# Mutating a nanobody against a cyanobacterial kinase

Target, serine/threonine-protein kinase B from Cyanophyceae (possibly one domain of it): MDVNNFLQRYASGERDFDQVDLSRANLGGAILHKVNLSGANLRQANLNKAHLEDANLSNADLSTTYLTAANLEGANLQGANLHKADLDRANLRDANLTNANLSGANFRNATLPDGTVSD

Starting binder, a 125-residue nanobody: QVQLVESGGGSVQAGGSLRLSCAASGQTSSINNFGWFRQAPGKEREGVAALRRSDGSTYYADSVKGRFTVSLDNAKNTVYLQMNSLKPEDTALYYCAATDVHFRGTLLPELFNYWGQGTQVTVSA

Computed backbone of the complex, before any changes:
């Protein structure tokens, strides 16, 4: 999916983007709260500083994704693939990581789902 | 694949000491952190201690600080928990855990992806 088209549709009020391909997309700083990206391909995407509060990212492919300083408060990451994802300084308060693949992921300085900081 | 086998559990009087061992085997070069967790009857599993492999830095639950020490023998791929000044509230099933997730210090079990079967520690008054 074209990133500019995706962002325009989100800005117009659309929220359901399940299973879309946004691999390698530049979404740094994007306002995406409550977006449905369930099952989406976000492999290698830039989501640094993105606003993803309450987003549905269940079963998404977030492998090798850049999520530094992203706000994922309340996000559903159940079953997501976060293999080697970079979550440095990310806010994951109240996020659901059940059954996520966290192998190789970077959680340094992140706020974890229970509200504690990984430092 | 990483396999973890705990040993060293048992029964001890309050004020006593035990040393738990956890032998890691398999693809151990990928491990970035080791941890010790425990679960008492009727309670949730809780973190006890963690050790970052790269620099040996350690992190402890407040309830065990100053009494428990986690250490690593890299040559043997074995992590230890030295438990001193044991109290009845330390009675639990103790689990060794490991992960290739990168973090500095946390006892959140969701970040650990390899687990042992557990070894029982019983501390009598």
């Amino acid at each position: 999916m074209d990133v500019n088209n995706f962002l325009q549709r989100y800005a117009s009020g659309e929220r359901d983007f399940d299973q879309v391909d946004l691999s390698r997309a530049n979404l740094g700083g994007a306002i995406l709260h409550k977006v449905n990206l369930s099952g989406a391909n976000l492999r290698q995407a830039n989501l640094n500083k993105a606003h993803l509060e309450d987003a549905n990212l269940s079963n998404a492919d977030l492998s090798t994704t850049y999520l530094t300083a992203a706000n994922l408060e309340g996000a559903n990451l159940q079953g997501a693939n976060l293999h080697k994802a970079d979550l440095d300084r990310a806010n994951l308060r109240d996020a659901n990581l059940t059954n996520a693949n966290l192998s190789g992921a970077n959680f340094r300085n992140a706020t974890l789902p229970d509200g504690t900081v990984s430092d | 694949q990483v396999q973890l086998v705990e040993s060293g559990g048992g029964s001890v009087q309050a004020g006593g000491s035990l040393r738990l061992s956890c032998a890691a085997s398999g693809q151990t070069s990928s491990i970035n952190n080791f941890g010790w967790f425990r679960q008492a009857p009727g309670k949730e599993r809780e973190g006890v201690a963690a050790l970052r492999r790269s620099d040996g830095s350690t992190y402890y639950a407040d309830s065990v600080k100053g009494r428990f020490t986690v250490s690593l023998d890299n040559a043997k791929n074995t992590v230890y928990l030295q438990m001193n000044s044991l109290k009845p509230e330390d009675t639990a099933l103790y689990y060794c855990a490991a992960t290739d997730v990168h973090f500095r210090g946390t006892l959140l079990p969701e970040l650990f992806n390899y687990w042992g079967q557990g070894t029982q520690v019983t501390v009598s008054a």

The site lies near the C-terminal end of the target sequence. It comprises Leu112 and Ser118 in strands, and Leu97, Leu102 through Arg108, Pro113, Asp114 and Asp119 in loops. Numbering runs sequentially along each chain, without an antibody scheme. All structures and binding effects here are computed and would need experiments to confirm them.

Every mutation is made in the running best binder, initially the starting design, which has no reliably modelled position on the target.

## The binder's CDR3 loop

With isoleucine in place of Asp100 and phenylalanine in place of Leu111, is the variant better, worse or the same? Neither original residue has contacts that can be assigned.

Result: Worse, by prediction. The binder's position remains uncertain, so contacts offer no explanation, and neither mutation can be singled out.

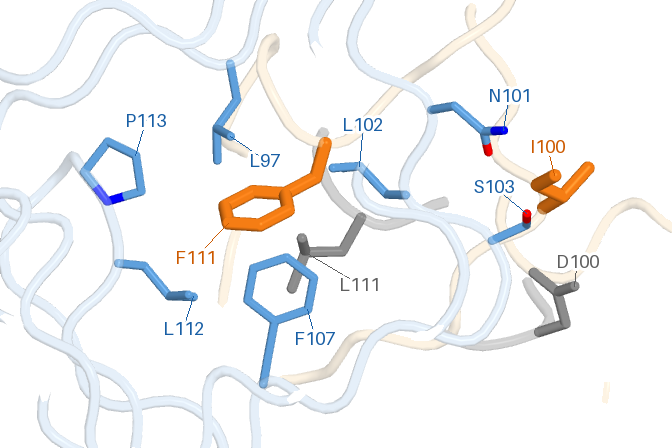
Ile100 and Phe111 with target residues including Ser103, Phe107 and Leu112; old side chains are gray, new ones orange and target residues blue. In every panel, a dashed line is a polar contact in that particular model; the description keeps to bonds found in a majority of the models.

Could asparagine in place of Asp100, whose partners are still unknown, cost the binder some grip?

Result: Yes, the predicted grip loosens. Asparagine keeps the shape but drops the charge, which may matter, though no dependable complex emerges to show why.

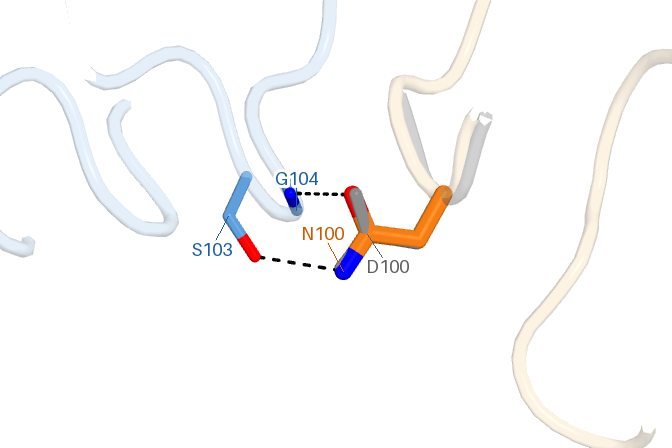
Asparagine in place of Asp100, with target Ser103 and Gly104.

What does glycine in place of Arg104, also without known partners, do to the interaction?

Result: It tightens the modelled interaction, and this variant becomes the running best. The binder now settles on the target, its Gly104 backbone hydrogen bonding to target Ser118. Shedding a long, positive side chain near target Arg108 may let the loop approach, and glycine's flexibility could help.

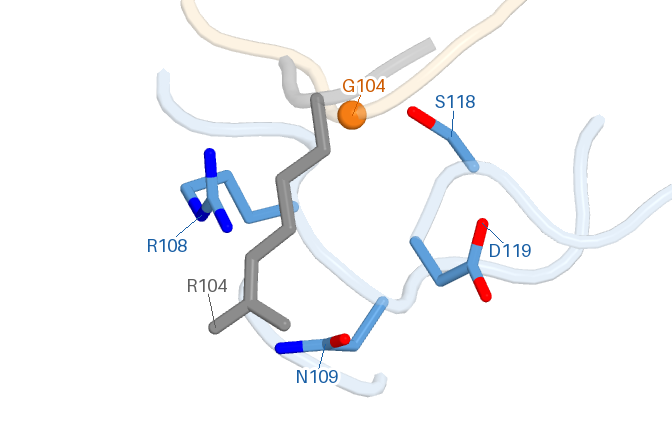
Glycine in place of Arg104, with target Arg108, Ser118 and Asp119.

## Around the target's Phe107, Leu112 and Ser118

How does a variant with lysine in place of both Phe103 and Thr106 compare with the running best? These residues rest against target Phe107 and Leu112, respectively.

Result: Its predicted binding is much worse, and the binder loses its defined position. Charged side chains probably suit these nonpolar partners poorly, although either lysine could be responsible.

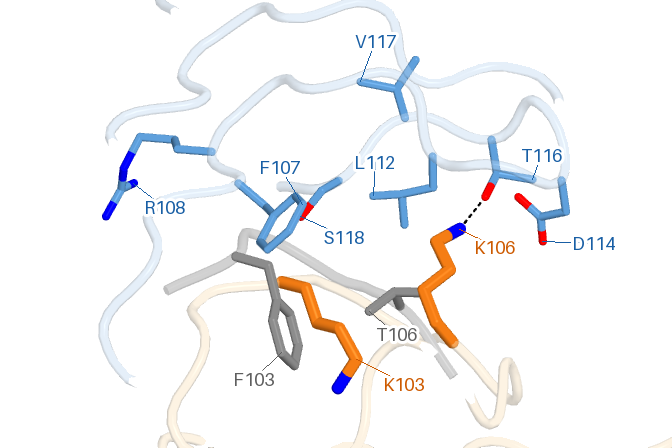
Lysines in place of Phe103 and Thr106, with target Phe107, Arg108 and Leu112.

Could serine in place of Arg52, with arginine in place of Leu111, weaken the hold? Arg52, in CDR2, sits near the like-charged target Arg108, while Leu111 packs against target Phe107 and Leu112.

Result: Yes, the computed hold weakens sharply, leaving no trustworthy placement. Putting a charge on a hydrophobic patch may outweigh any relief from repulsion, but the two effects are not separated.

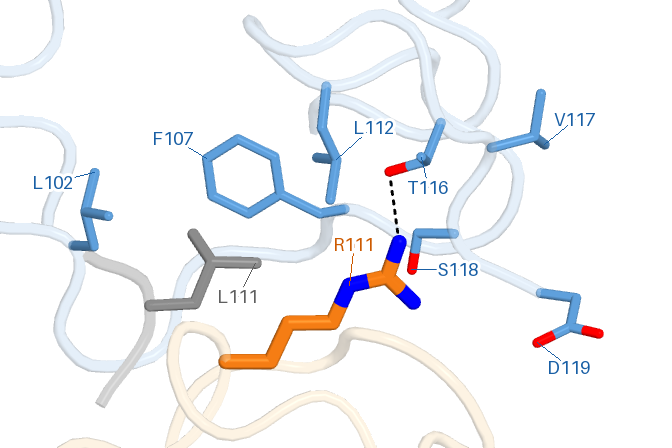
Arginine in place of Leu111, with target Leu102, Phe107 and Leu112.

What happens with leucine in place of Phe103, which leans on target Phe107?

Result: The predicted interaction tightens, and Leu103 is carried forward. It only grazes target Phe107, Arg108 and Ser118, and binder Thr106 stops packing against target Leu112. However, binder His102 gains a backbone-to-backbone hydrogen bond with target Arg108, so the smaller side chain may let the main chains fit together better.

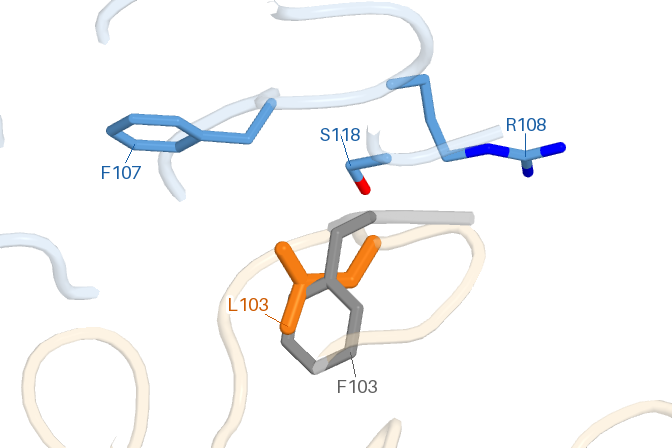
Leucine in place of Phe103, with target Phe107, Arg108 and Ser118.

Is glutamine in place of Gly105, which brushes target Ser118, better, worse or the same?

Result: Worse in the model. Glutamine makes only glancing contact with target Val117, Ser118 and Asp119, although binder Thr106 regains its packing against target Leu112. The loop may depend on backbone angles that glycine adopts most easily.

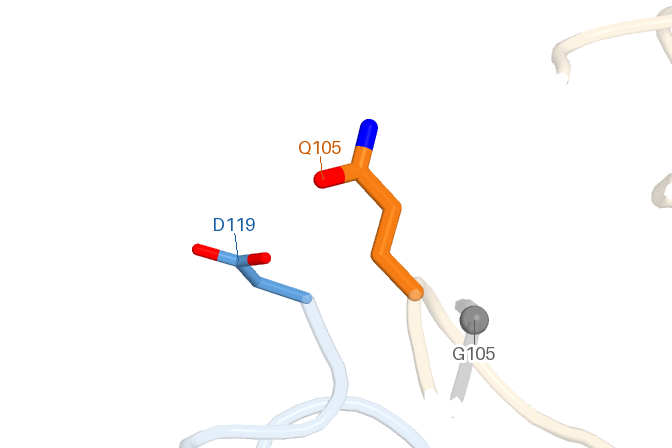
Glutamine in place of Gly105, with target Asp119.

Could glutamate in place of Leu108, which lies against target Leu112 and Asp114, cost some grip?

Result: Yes, the predicted grip loosens greatly, and the binder's placement becomes uncertain. Glutamate likely gives up a nonpolar fit while bringing negative charge close to the target's aspartate.

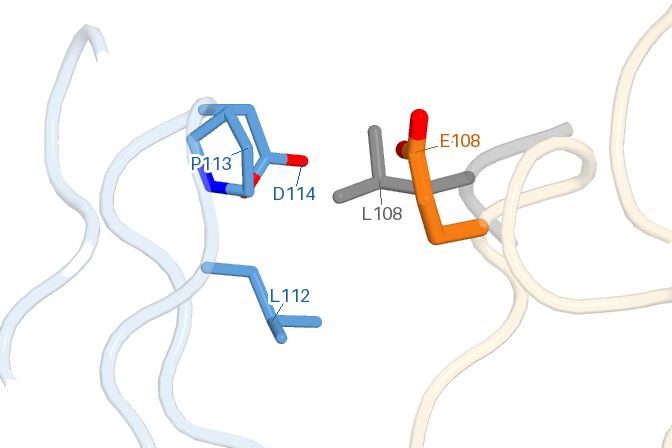
Glutamate in place of Leu108, with target Leu112, Pro113 and Asp114.

What does phenylalanine in place of Leu111 do on its own? The leucine now packs only against target Leu112.

Result: It strengthens the computed interaction and joins the running best. The ring reaches target Leu97, Leu102, Phe107, Leu112 and Pro113, apparently covering a hydrophobic patch too broad for leucine. The same mutation was part of an earlier losing pair, so a paired result can conceal a mutation that helps in another setting.

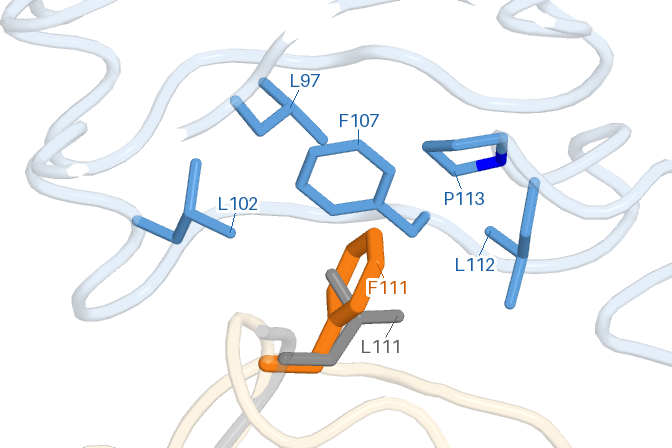
Phenylalanine in place of Leu111, with target Leu97, Leu102, Phe107, Leu112 and Pro113.

Is the variant with leucine in place of both Tyr59 and Glu110 better, worse or the same? Tyr59, in CDR2, has no consistent target contact, and Glu110 skims target Leu97, Leu102 and Pro113.

Result: Better, by prediction, and both mutations stay. Leu110 takes over contact with target Leu97 from binder Phe111, while Leu59 finds no regular partner. Replacing a charge beside the hydrophobic patch is a plausible benefit, but neither mutation is tested alone.

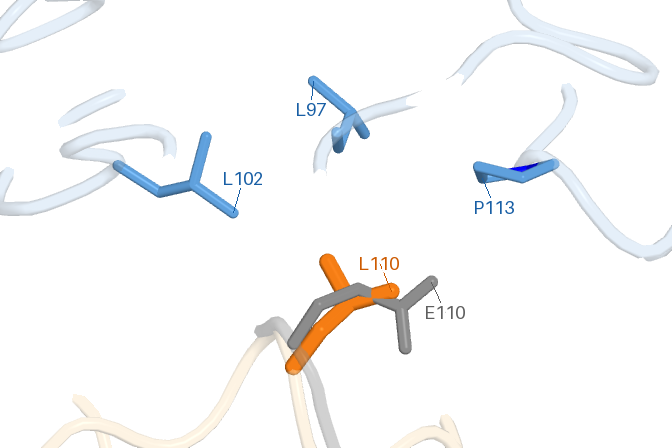
Leucine in place of Glu110, with target Leu97, Leu102 and Pro113.

## The target's Ser103 and the rest of the CDR3 footprint

Could proline in place of Asp100, with tyrosine in place of Phe111, loosen the grip? Asp100 packs against target Ser103 and hydrogen bonds to it and to the backbone of target Gly104. Phe111 covers target Leu102, Phe107, Leu112 and Pro113.

Result: Yes, the modelled grip is far looser, with no reliable binding position. Proline cannot reproduce aspartate's side-chain hydrogen bonds, and tyrosine brings a hydroxyl to a nonpolar surface. Either could account for the loss.

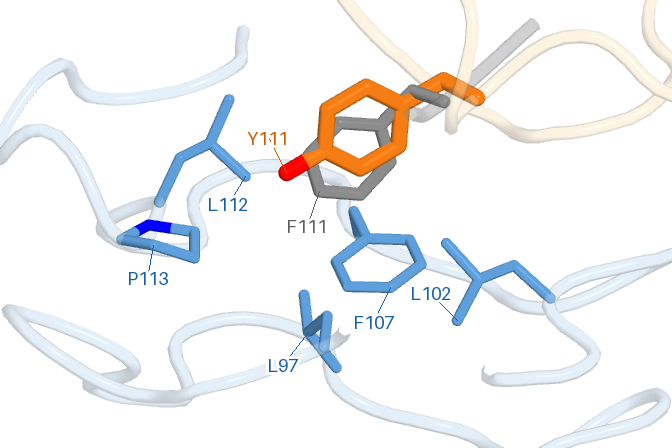
Tyrosine in place of Phe111, with target Leu102, Phe107, Leu112 and Pro113.

What does tyrosine in place of Gly105, still just brushing target Ser118, do to the interaction?

Result: It greatly loosens the predicted interaction. Tyrosine makes the same faint contact, so contacts do not explain the drop. As with glutamine, losing glycine's backbone freedom is a possible cause.

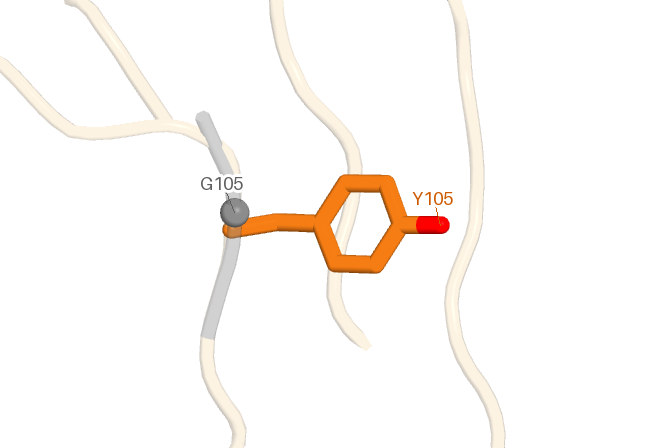
Tyrosine in place of Gly105, with no target residue near enough to draw.

How does leucine in place of Asp100, the hydrogen-bonding partner of target Ser103 and Gly104, compare with the running best?

Result: Much worse in the prediction. Leucine merely grazes target Gly104. It is roughly aspartate's size but has no side-chain oxygens, which suggests that this spot needs polar chemistry.

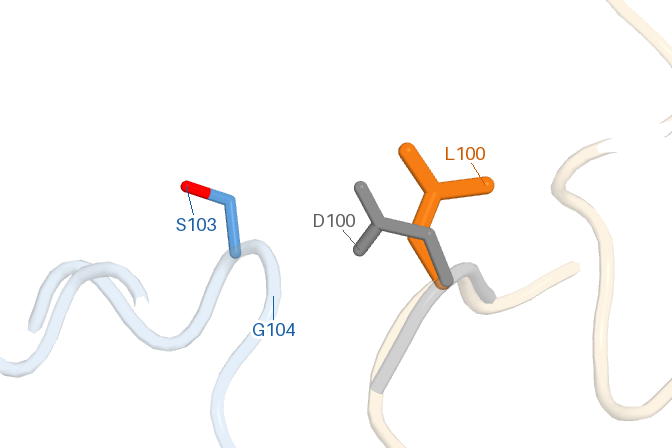
Leucine in place of Asp100, with target Ser103 and Gly104.

Could phenylalanine in place of Leu108, seated against target Leu112 and Asp114, weaken the hold?

Result: Yes, the computed hold weakens severely. The ring packs against target Pro113 instead of leucine's two partners. Taken with the glutamate variant, this suggests that leucine's shape matters here as well as its hydrophobicity.

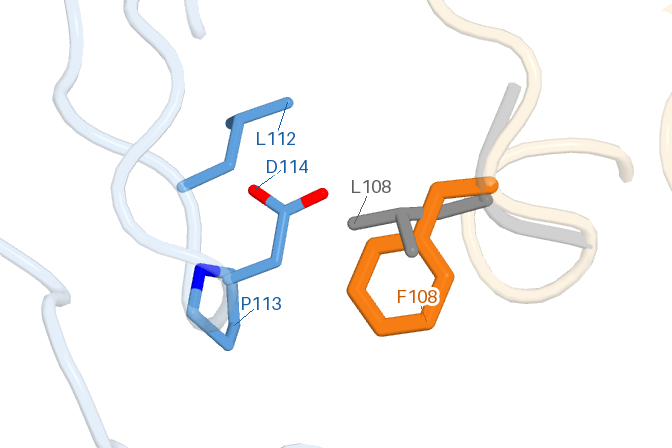
Phenylalanine in place of Leu108, with target Leu112, Pro113 and Asp114.

What comes of glycine in place of Asp100, removing the side chain that bonds to target Ser103 and Gly104?

Result: The modelled interaction loosens. Glycine keeps no lasting target contact, again pointing to the value of those hydrogen bonds. The loss is smaller than with leucine, perhaps because glycine puts no greasy bulk against polar groups.

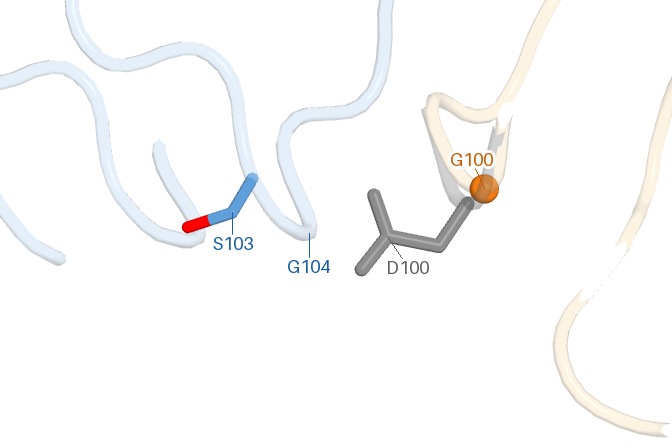
Glycine in place of Asp100, with target Ser103 and Gly104.

With leucine in place of Gly105 and phenylalanine in place of Asn113, is the variant better, worse or the same? The original residues lightly touch target Ser118 and Ser103, respectively.

Result: Far worse, by prediction. Leu105 has no stable contact, although Phe113 packs against target Ser103 and binder Leu103 against target Phe107. The loss fits the other replacements of Gly105, but Phe113 may contribute too.

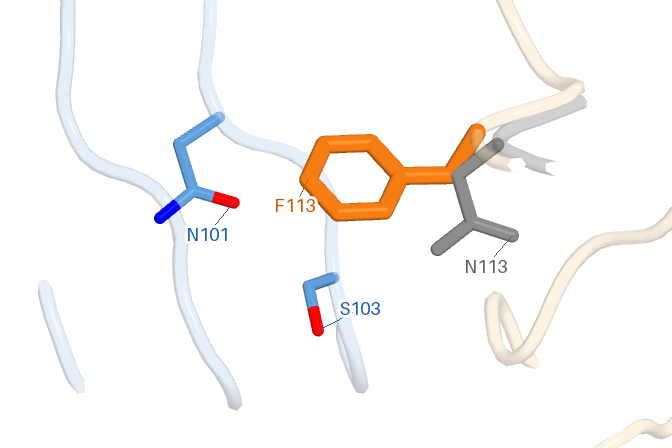
Phenylalanine in place of Asn113, with target Asn101 and Ser103.

Could restoring phenylalanine in place of Leu103 cost some grip? Leucine makes only light contact with target Phe107, Arg108 and Ser118.

Result: Yes, the predicted grip loosens, even though the ring packs against target Phe107 again. The contacts alone do not explain this, but leucine comes out ahead in both comparisons, perhaps because it crowds the loop less.

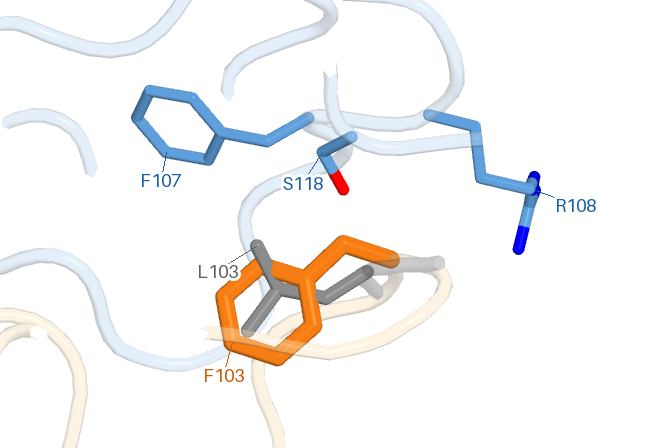
Phenylalanine in place of Leu103, with target Phe107, Arg108 and Ser118.

What does glycine in place of Thr106, which just reaches target Leu112, do to the interaction?

Result: It loosens the computed interaction. The faint contact persists, binder His102 gains packing against target Arg108, and the binder's Gly105 backbone gains a hydrogen bond to target Ser118. Those gains cannot explain a loss; a third consecutive glycine may leave the loop too floppy.

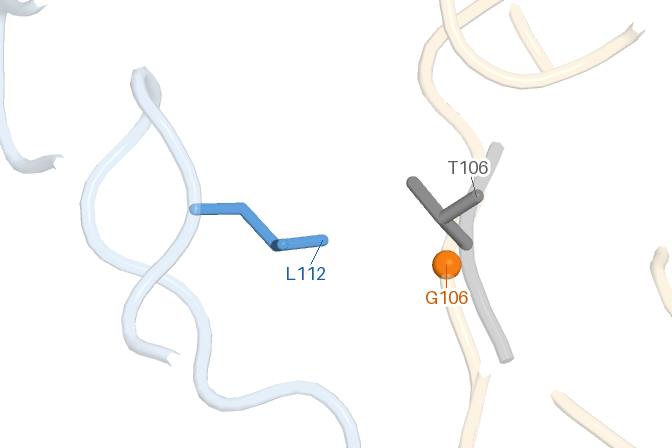
Glycine in place of Thr106, with target Leu112.

## The whole interface

The best design overall carries Leu59, Leu103, Gly104, Leu110 and Phe111. It is predicted to bind far better than the starting design, with a confidently modelled interface.

Its sequence: QVQLVESGGGSVQAGGSLRLSCAASGQTSSINNFGWFRQAPGKEREGVAALRRSDGSTLYADSVKGRFTVSLDNAKNTVYLQMNSLKPEDTALYYCAATDVHLGGTLLPLFFNYWGQGTQVTVSA

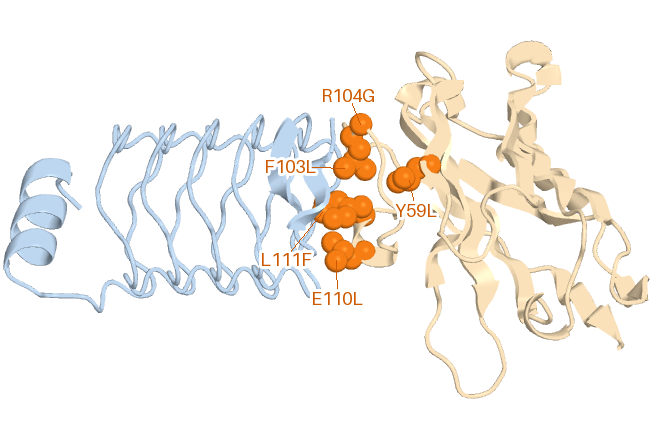
The final complex, with the target pale blue, the binder pale orange and side chains that differ from the start as orange spheres.

The predictions favor a CDR3 that combines hydrogen bonds with closely fitted hydrophobic side chains. On the polar side, binder Asp100 bonds to target Ser103 and Gly104, and the binder's Gly104 backbone to target Ser118. Binder His102 pairs its backbone with those of target Ala105, Phe107 and Arg108 and rests against target Asn106.

On the nonpolar side, binder Phe111 covers target Leu102, Phe107, Leu112 and Pro113, with binder Val101 sharing the first two. Binder Leu110 meets target Leu97, and binder Leu108 fits against target Leu112 and Asp114. Val101 and His102 are never mutated, so their importance is inferred from contacts alone.

Within the binder's loop, the models prefer leucine to phenylalanine at 103, glycine at 104 and 105, and threonine to glycine at 106. They disfavor replacing Asp100, putting glutamate or phenylalanine at 108 and, on the less direct evidence of paired mutations, placing charged or polar groups against the target's hydrophobic patch.